The target was a DUF424 domain-containing protein from unclassified Candidatus Micrarchaeota.

Target sequence: MFCRVHERFEADGSVTRVAAVCDAKLLGKKFESGGRVLDLKVHRSFYEGKRASAKEVLELLGGCKSANLVGEKAVACGKKAFGRAPSYKIKGVPVLLVFKA

Starting nanobody binder, numbered sequentially: EVQLVESGGGLVQAGGSLRLSCAASGFFSKIMTFDWYRQAPGKQRVVVASIVPGGDTAYSNSVKGRFTISRDNAKNTVYLQMNSLKPEDTAVYYCAATTLTPTFEPVRYWGQGTQVTVSS

The predicted pose of the binder on its target:
Amino acid sequence: MFCRVHERFEADGSVTRVAAVCDAKLLGKKFESGGRVLDLKVHRSFYEGKRASAKEVLELLGGCKSANLVGEKAVACGKKAFGRAPSYKIKGVPVLLVFKA
Amino acid sequence: EVQLVESGGGLVQAGGSLRLSCAASGFFSKIMTFDWYRQAPGKQRVVVASIVPGGDTAYSNSVKGRFTISRDNAKNTVYLQMNSLKPEDTAVYYCAATTLTPTFEPVRYWGQGTQVTVSS
């Protein structure tokens, strides 16, 4: 998998961490179904930071308030780290957007 | 920016039904996931139903078979049909929406809540 952490600077001076995780085989591809688009060519840089194992991704997710996860491996990590949340699919590719409560 | 307004709560006898509505205004996305949460007195807010883009649904075990989440994209509205209501369903019900910002970051919006009271 590839992963990247995005830091969001809030108006009160705090920092929010957002994880982006994608299965490596999906980067650079575009998926469309039912008027929904998943463009991993245009948005490649959002996910492509470092290569990471499932263990490394789970550790990374523990430090993040939210995550954007794409692909079967990435979504499985997200469900494990954030608990019960339904994922959706675009042309068979699972997508999960999660927040800590 | 998305604003969510819940309605349809009220007082109902056990075994009765209510239909909650969540009207979404502002930005509306085809990749928006909606959830219904509830918070009983003295307890944490918990998810009871979810509907993802494409229409797949998920339910908590406590409401499965009794509650149905649905969405009407033409009206930008999400519904929770609650049947066979029990006193333990008494809570404030919240609508939540999850989507992506233009920079591809997850964002979540909350409604103000609507009270549901089920009398025995």
């Amino acid at each position: 998998m590839f992963c990247r952490v995005h830091e969001r600077f809030e108006a009160d001076g705090s920092v929010t961490r957002v994880a982006a995780v994608c299965d490596a085989k999906l980067l650079g591809k575009k998926f469309e179904s039912g008027g929904r688009v998943l463009d991993l060519k245009v948005h490649r840089s959002f996910y492509e930071g470092k290569r990471a194992s499932a263990k490394e991704v789970l550790e990374l997710l523990g430090g993040c308030k939210s995550a954007n996860l794409v692909g079967e491996k990435a979504v499985a990590c997200g469900k494990k780290a954030f608990g019960r949340a339904p994922s959706y699919k675009i042309k068979g590719v699972p997508v999960l957007l999660v927040f800590k409560a | 920016e998305v604003q969510l307004v819940e309605s349809g709560g009220g007082l109902v006898q056990a075994g009765g039904s209510l239909r909650l509505s969540c009207a979404a205004s502002g930005f509306f996305s085809k990749i928006m996931t909606f959830d219904w949460y509830r918070q009983a007195p003295g307890k944490q807010r918990v998810v009871v139903a979810s509907i993802v883009p494409g229409g797949d649904t998920a339910y908590s075990n406590s409401v499965k078979g009794r509650f149905t989440i649905s969405r009407d994209n033409a009206k930008n509205t999400v519904y929770l049909q609650m049947n066979s209501l029990k006193p333990e369903d008494t809570a404030v019900y919240y609508c939540a929406a999850t989507t992506l910002t233009p920079t591809f970051e997850p964002v979540r919006y909350w409604g103000q809540g609507t009270q549901v009271t089920v009398s025995s």

Structures and binding effects here are model predictions, and experiments might show otherwise.

The first candidate, with isoleucine in place of the binder's Phe104 in CDR3, was disfavored by the calculation. Phenylalanine had rested against the target's His43, Phe46 and Tyr47, with a backbone hydrogen bond to Asn68. The variant could not be placed reliably, suggesting that this aromatic patch preferred a ring.

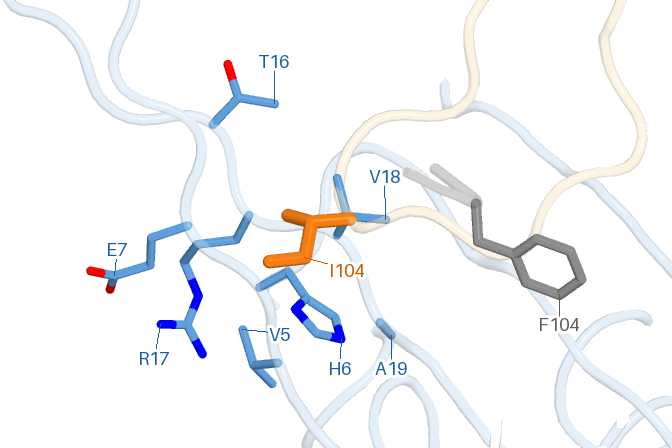
Isoleucine (orange) in place of Phe104 (gray), overlaid on the earlier pose, with target residues including His6, Arg17 and Val18 (blue). Throughout, dashed lines are the polar contacts of just the one model drawn; some don't hold up in repeat predictions, and the text doesn't count them.

Aspartate in place of Gly54 in CDR2 gave a predicted gain and was kept. Glycine had only grazed the target's Arg36, whereas aspartate lay against Tyr88 and hydrogen-bonded to the Lys89 backbone, plausibly anchoring the loop to that strand. Binder Ile31 also reached Tyr88, although binder Tyr59 lost its backbone hydrogen bond to target Arg84.

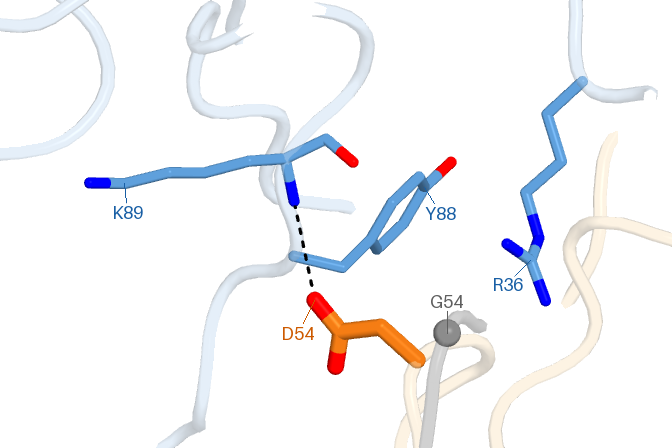
Aspartate in place of Gly54, with target Arg36, Tyr88 and Lys89.

With leucine in place of Ile31 in CDR1, the modelled interaction became much weaker. Isoleucine had touched the target's Arg36 and Tyr88, and its isomer yielded no dependable pose. Side-chain shape probably mattered beyond hydrophobicity alone.

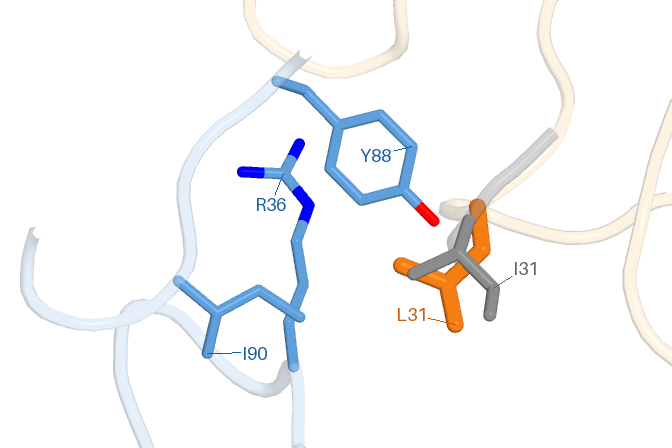
Leucine in place of Ile31, with target Arg36, Tyr88 and Ile90.

Tyrosine in place of Ser50 in CDR2 was expected to reduce affinity. The small serine had sat against target Pro86. The variant's placement was uncertain, perhaps because the ring lacked room.

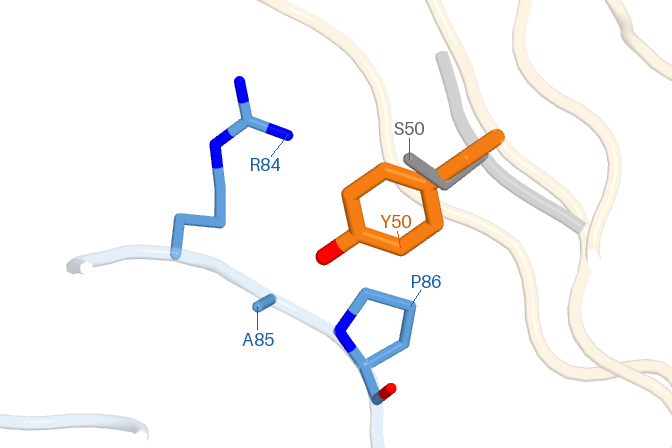
Tyrosine in place of Ser50, with target Arg84, Ala85 and Pro86.

Arginine in place of Lys30 in CDR1 was inferior by the score. Lysine had contacted target Gly35 and made a backbone hydrogen bond to Arg36. Arginine preserved the charge but held no steady contact, and binder Ile31 lost touch with target Tyr88.

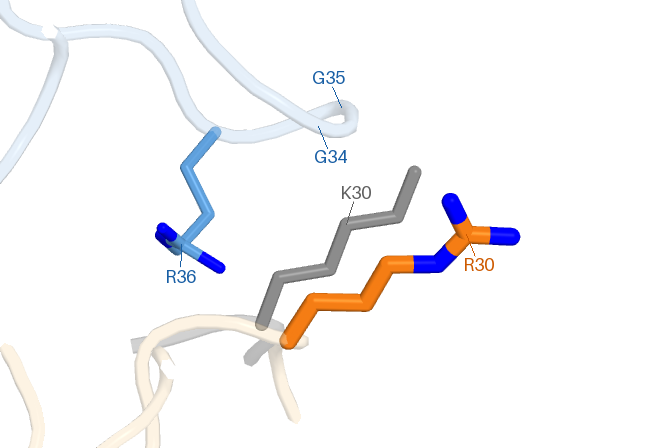
Arginine in place of Lys30, with target Gly34, Gly35 and Arg36.

Pairing tyrosine in place of Val52 in CDR2 with histidine in place of Leu100 in CDR3 brought a large predicted loss. Valine had met the target's Pro86 and Tyr88, and leucine its Leu97. No trustworthy pose emerged, and the effects of added bulk and added polarity could not be separated.

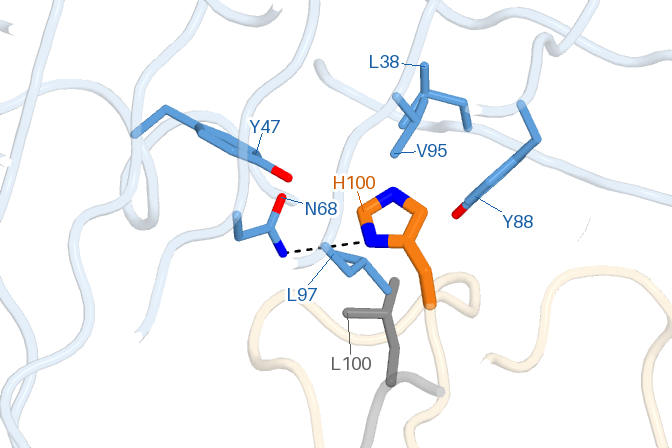
Histidine in place of Leu100, with target residues including Asn68, Tyr88 and Leu97.

Tyrosine in place of Phe104 made the modelled interaction much stronger, and this candidate became the best design so far. The residue kept its contacts with target His43, Phe46, Tyr47 and Asn68, gave up Leu38, and added a hydrogen bond to the Asp39 backbone. The hydroxyl likely supplied a polar anchor while the ring preserved the aromatic fit.

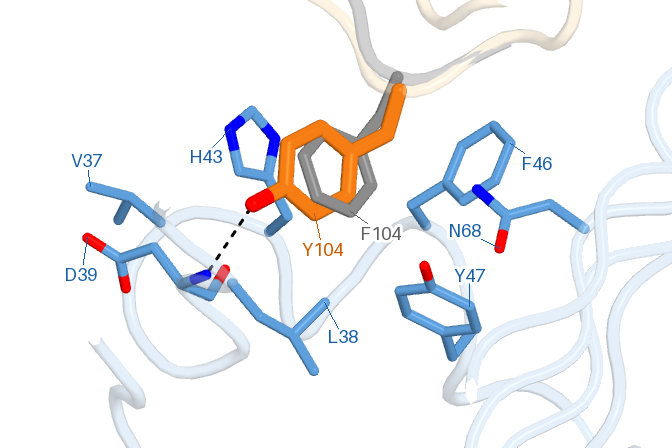
Tyrosine in place of Phe104, with target residues including Asp39, His43, Phe46 and Tyr47.

Isoleucine in place of Leu100 left predicted binding essentially unchanged and was not adopted. Either isomer reached target Leu97, and binder Thr98 lost its own contact with that residue at no evident cost.

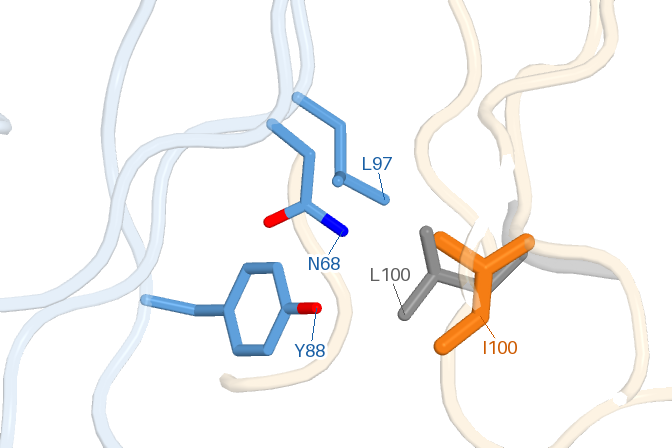
Isoleucine in place of Leu100, with target Asn68, Tyr88 and Leu97.

On its own, tyrosine in place of Val52 was strongly disfavored by the calculation. Valine had nestled against target Pro86, Ser87 and Tyr88, while the variant had no convincing pose, possibly through crowding. This replacement could have accounted for the earlier paired loss, leaving the effect of histidine at position 100 unknown.

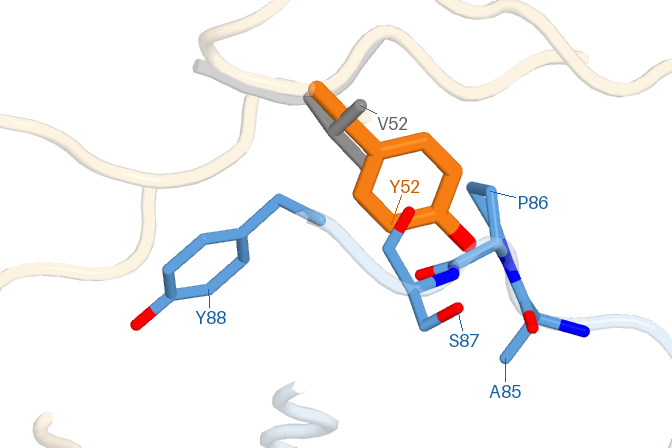
Tyrosine in place of Val52, overlaid on the earlier pose, with target Ala85 through Tyr88.

Isoleucine in place of Ala58 in CDR2 was about level by the score, so alanine stayed. The larger side chain retained target Pro86 and also reached Arg84, showing that an extra contact need not bring a predicted benefit.

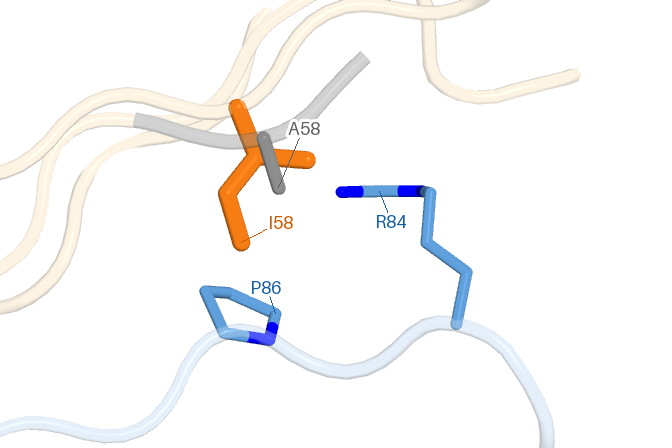
Isoleucine in place of Ala58, with target Arg84 and Pro86.

Two CDR1 replacements, serine in place of Lys30 and methionine in place of Phe34, together produced a predicted loss. Serine dropped lysine's contacts with target Gly35 and Arg36, and binder Ile31 also lost Arg36. Neither residue at binder position 34 steadily touched the target, so any effect there was presumably indirect. Neither replacement could be blamed alone.

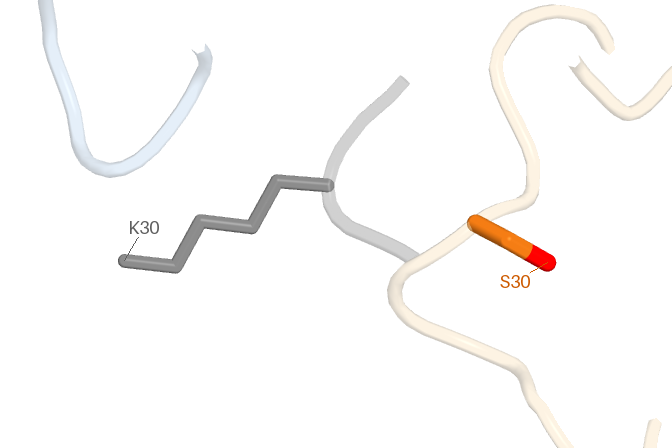
Serine in place of Lys30, with the earlier binder overlaid on the new pose and no target residue close enough to draw.

Serine in place of Lys30, this time with phenylalanine in place of Tyr104, was expected to reduce affinity sharply. The complex could not be modelled with confidence. Removing the hydroxyl that likely bonded to target Asp39 may have contributed, as may removing the lysine beside target Gly35 and Arg36.

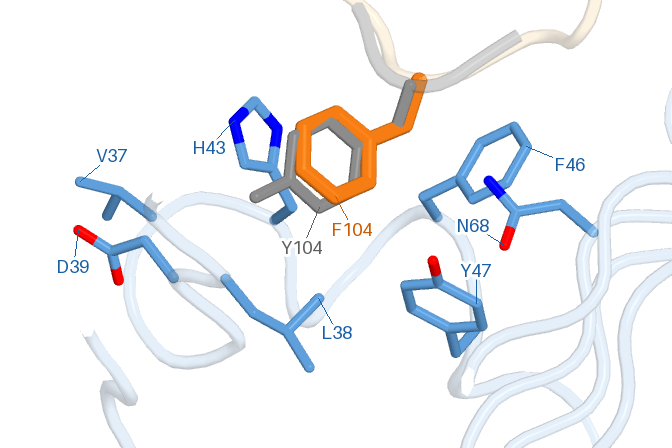
Phenylalanine in place of Tyr104, with target residues including Asp39, Phe46 and Asn68.

Serine in place of Asp54 weakened the modelled interaction greatly. It kept neither the contact with target Tyr88 nor the bond to the Lys89 backbone. Binder Lys30 and Ile31 lost contacts too, and new ones from binder Met32 and Ala58 did not compensate. Serine was perhaps too short to substitute for the carboxylate.

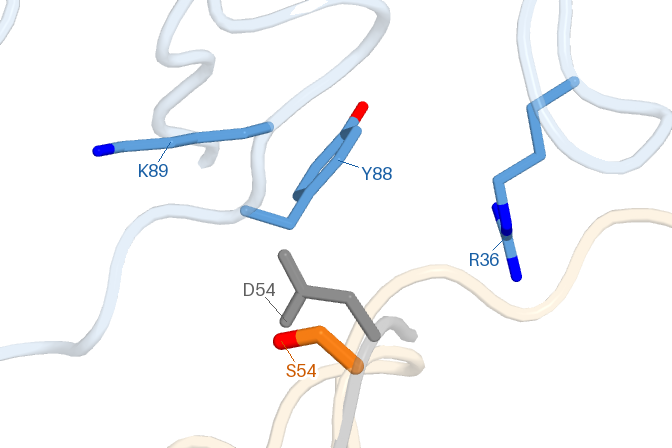
Serine in place of Asp54, with target Arg36, Tyr88 and Lys89.

Isoleucine in place of Thr98 in CDR3 was favored by the calculation and carried forward. Both residues touched target Leu97 and Phe99, but isoleucine, similarly branched and lacking the hydroxyl, probably suited that nonpolar surface better. Elsewhere, binder Tyr37 gained target Ala101, binder Glu105 left target Phe46, and binder Arg108 came near the like charge of target Lys65.

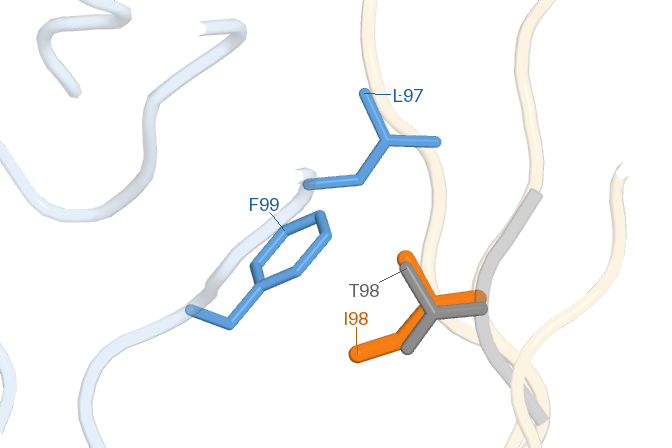
Isoleucine in place of Thr98, with target Leu97 and Phe99.

Methionine in place of Ile98, combined with valine in place of Glu105 in the same loop, was inferior by the score. Methionine added target Val98 to the existing contacts, while valine touched target Phe46 but forfeited glutamate's salt bridge to Arg8. Binder Pro106 also lost target Val18 and Phe99. These losses may have outweighed new hydrogen bonds from binder Tyr59 and Arg108, though neither replacement was tested alone.

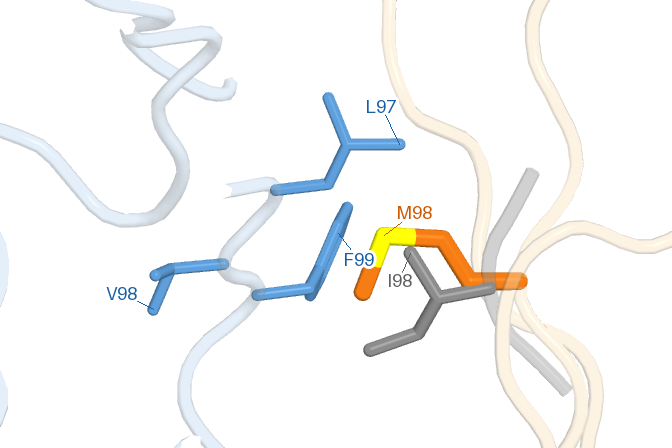
Methionine in place of Ile98, with target Leu97, Val98 and Phe99.

Phenylalanine in place of Tyr104, now by itself, gave a predicted loss. The aromatic contacts survived and target Leu38 was regained, but the hydrogen bond to the Asp39 backbone disappeared, again pointing to the value of the hydroxyl.

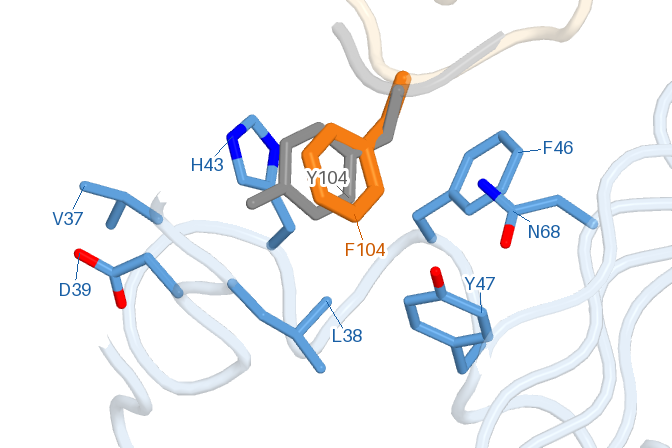
Phenylalanine in place of Tyr104, with target residues including Leu38, Asp39 and His43.

Tyrosine in place of Ile31 was heavily disfavored by the calculation. Isoleucine had lain against target Arg36 and Tyr88, and tyrosine, like leucine, left no reliable pose. The site appeared to be selective for isoleucine's shape.

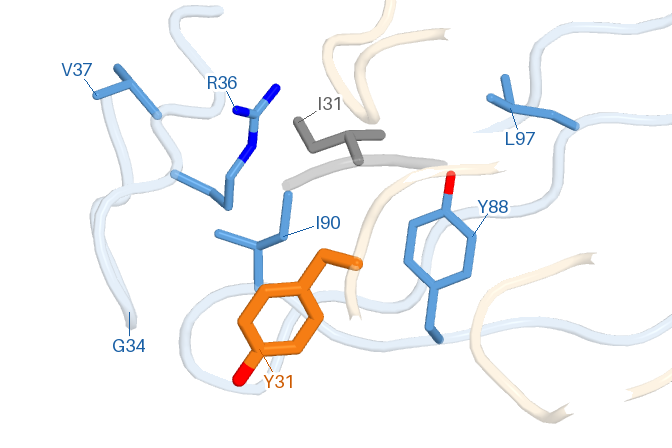
Tyrosine in place of Ile31, with target residues including Arg36, Tyr88 and Leu97.

Serine in place of Lys30, together with isoleucine in place of Pro53 in CDR2, was expected to enhance affinity, and both were kept. Lysine by then only brushed target Gly35 and Arg36, so serine's lack of contact may have cost little. Isoleucine met target Arg36 and Tyr88, as proline had. Binder Asp56 gained target Pro86, while binder Ala58 touched target Arg84 and binder Asn61 hydrogen-bonded to it. CDR2 may have settled differently without proline, but neither replacement could be credited alone.

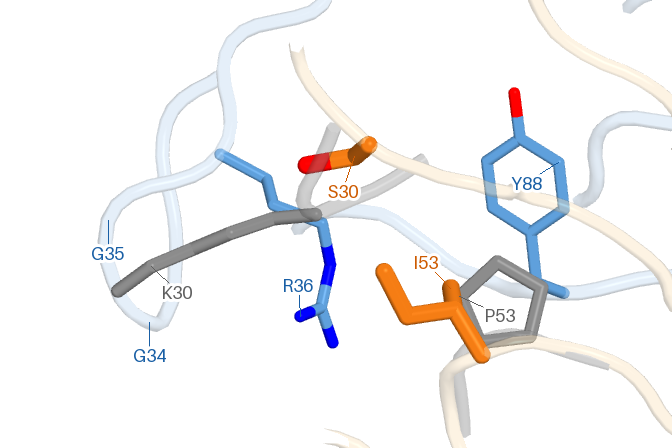
Isoleucine in place of Pro53 and serine in place of Lys30, with target Gly34, Gly35, Arg36 and Tyr88.

That candidate was the best overall, far superior to the start by the score and with a confidently predicted interface. It carried Ser30, Ile53, Asp54, Ile98 and Tyr104.

Final sequence: EVQLVESGGGLVQAGGSLRLSCAASGFFSSIMTFDWYRQAPGKQRVVVASIVIDGDTAYSNSVKGRFTISRDNAKNTVYLQMNSLKPEDTAVYYCAAITLTPTYEPVRYWGQGTQVTVSS

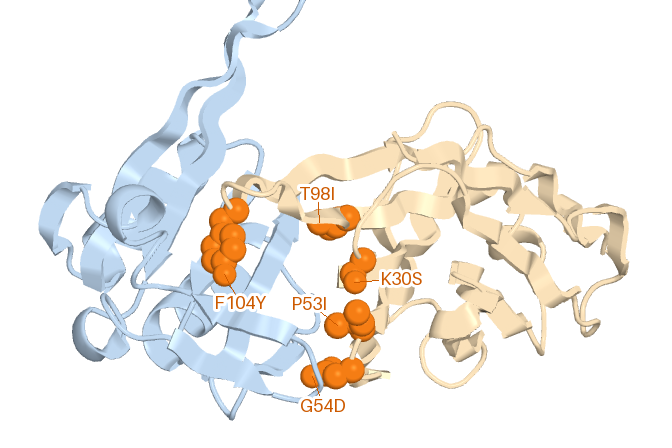
The final complex, with the target pale blue, the binder pale orange and side chains that differ from the start as orange spheres.

Overall, the predictions favored close nonpolar packing supported by hydrogen bonds to the target's backbone. In CDR3, that meant tyrosine at 104 for the target's aromatic patch and Asp39, and aliphatic side chains on its Leu97 and Phe99 strand: isoleucine at 98 and leucine or isoleucine at 100. The preferred design also retained Pro106 and the salt bridge from Glu105 to target Arg8. Around target Pro86 through Lys89, the calculation favored compact residues at binder positions 50 and 52, aspartate at 54 and isoleucine at 31, with isoleucine at 53 supported only alongside serine at 30. It disfavored tyrosine at 31, 50 or 52, leucine at 31, arginine at 30, serine at 54, and removal of the ring or hydroxyl at 104.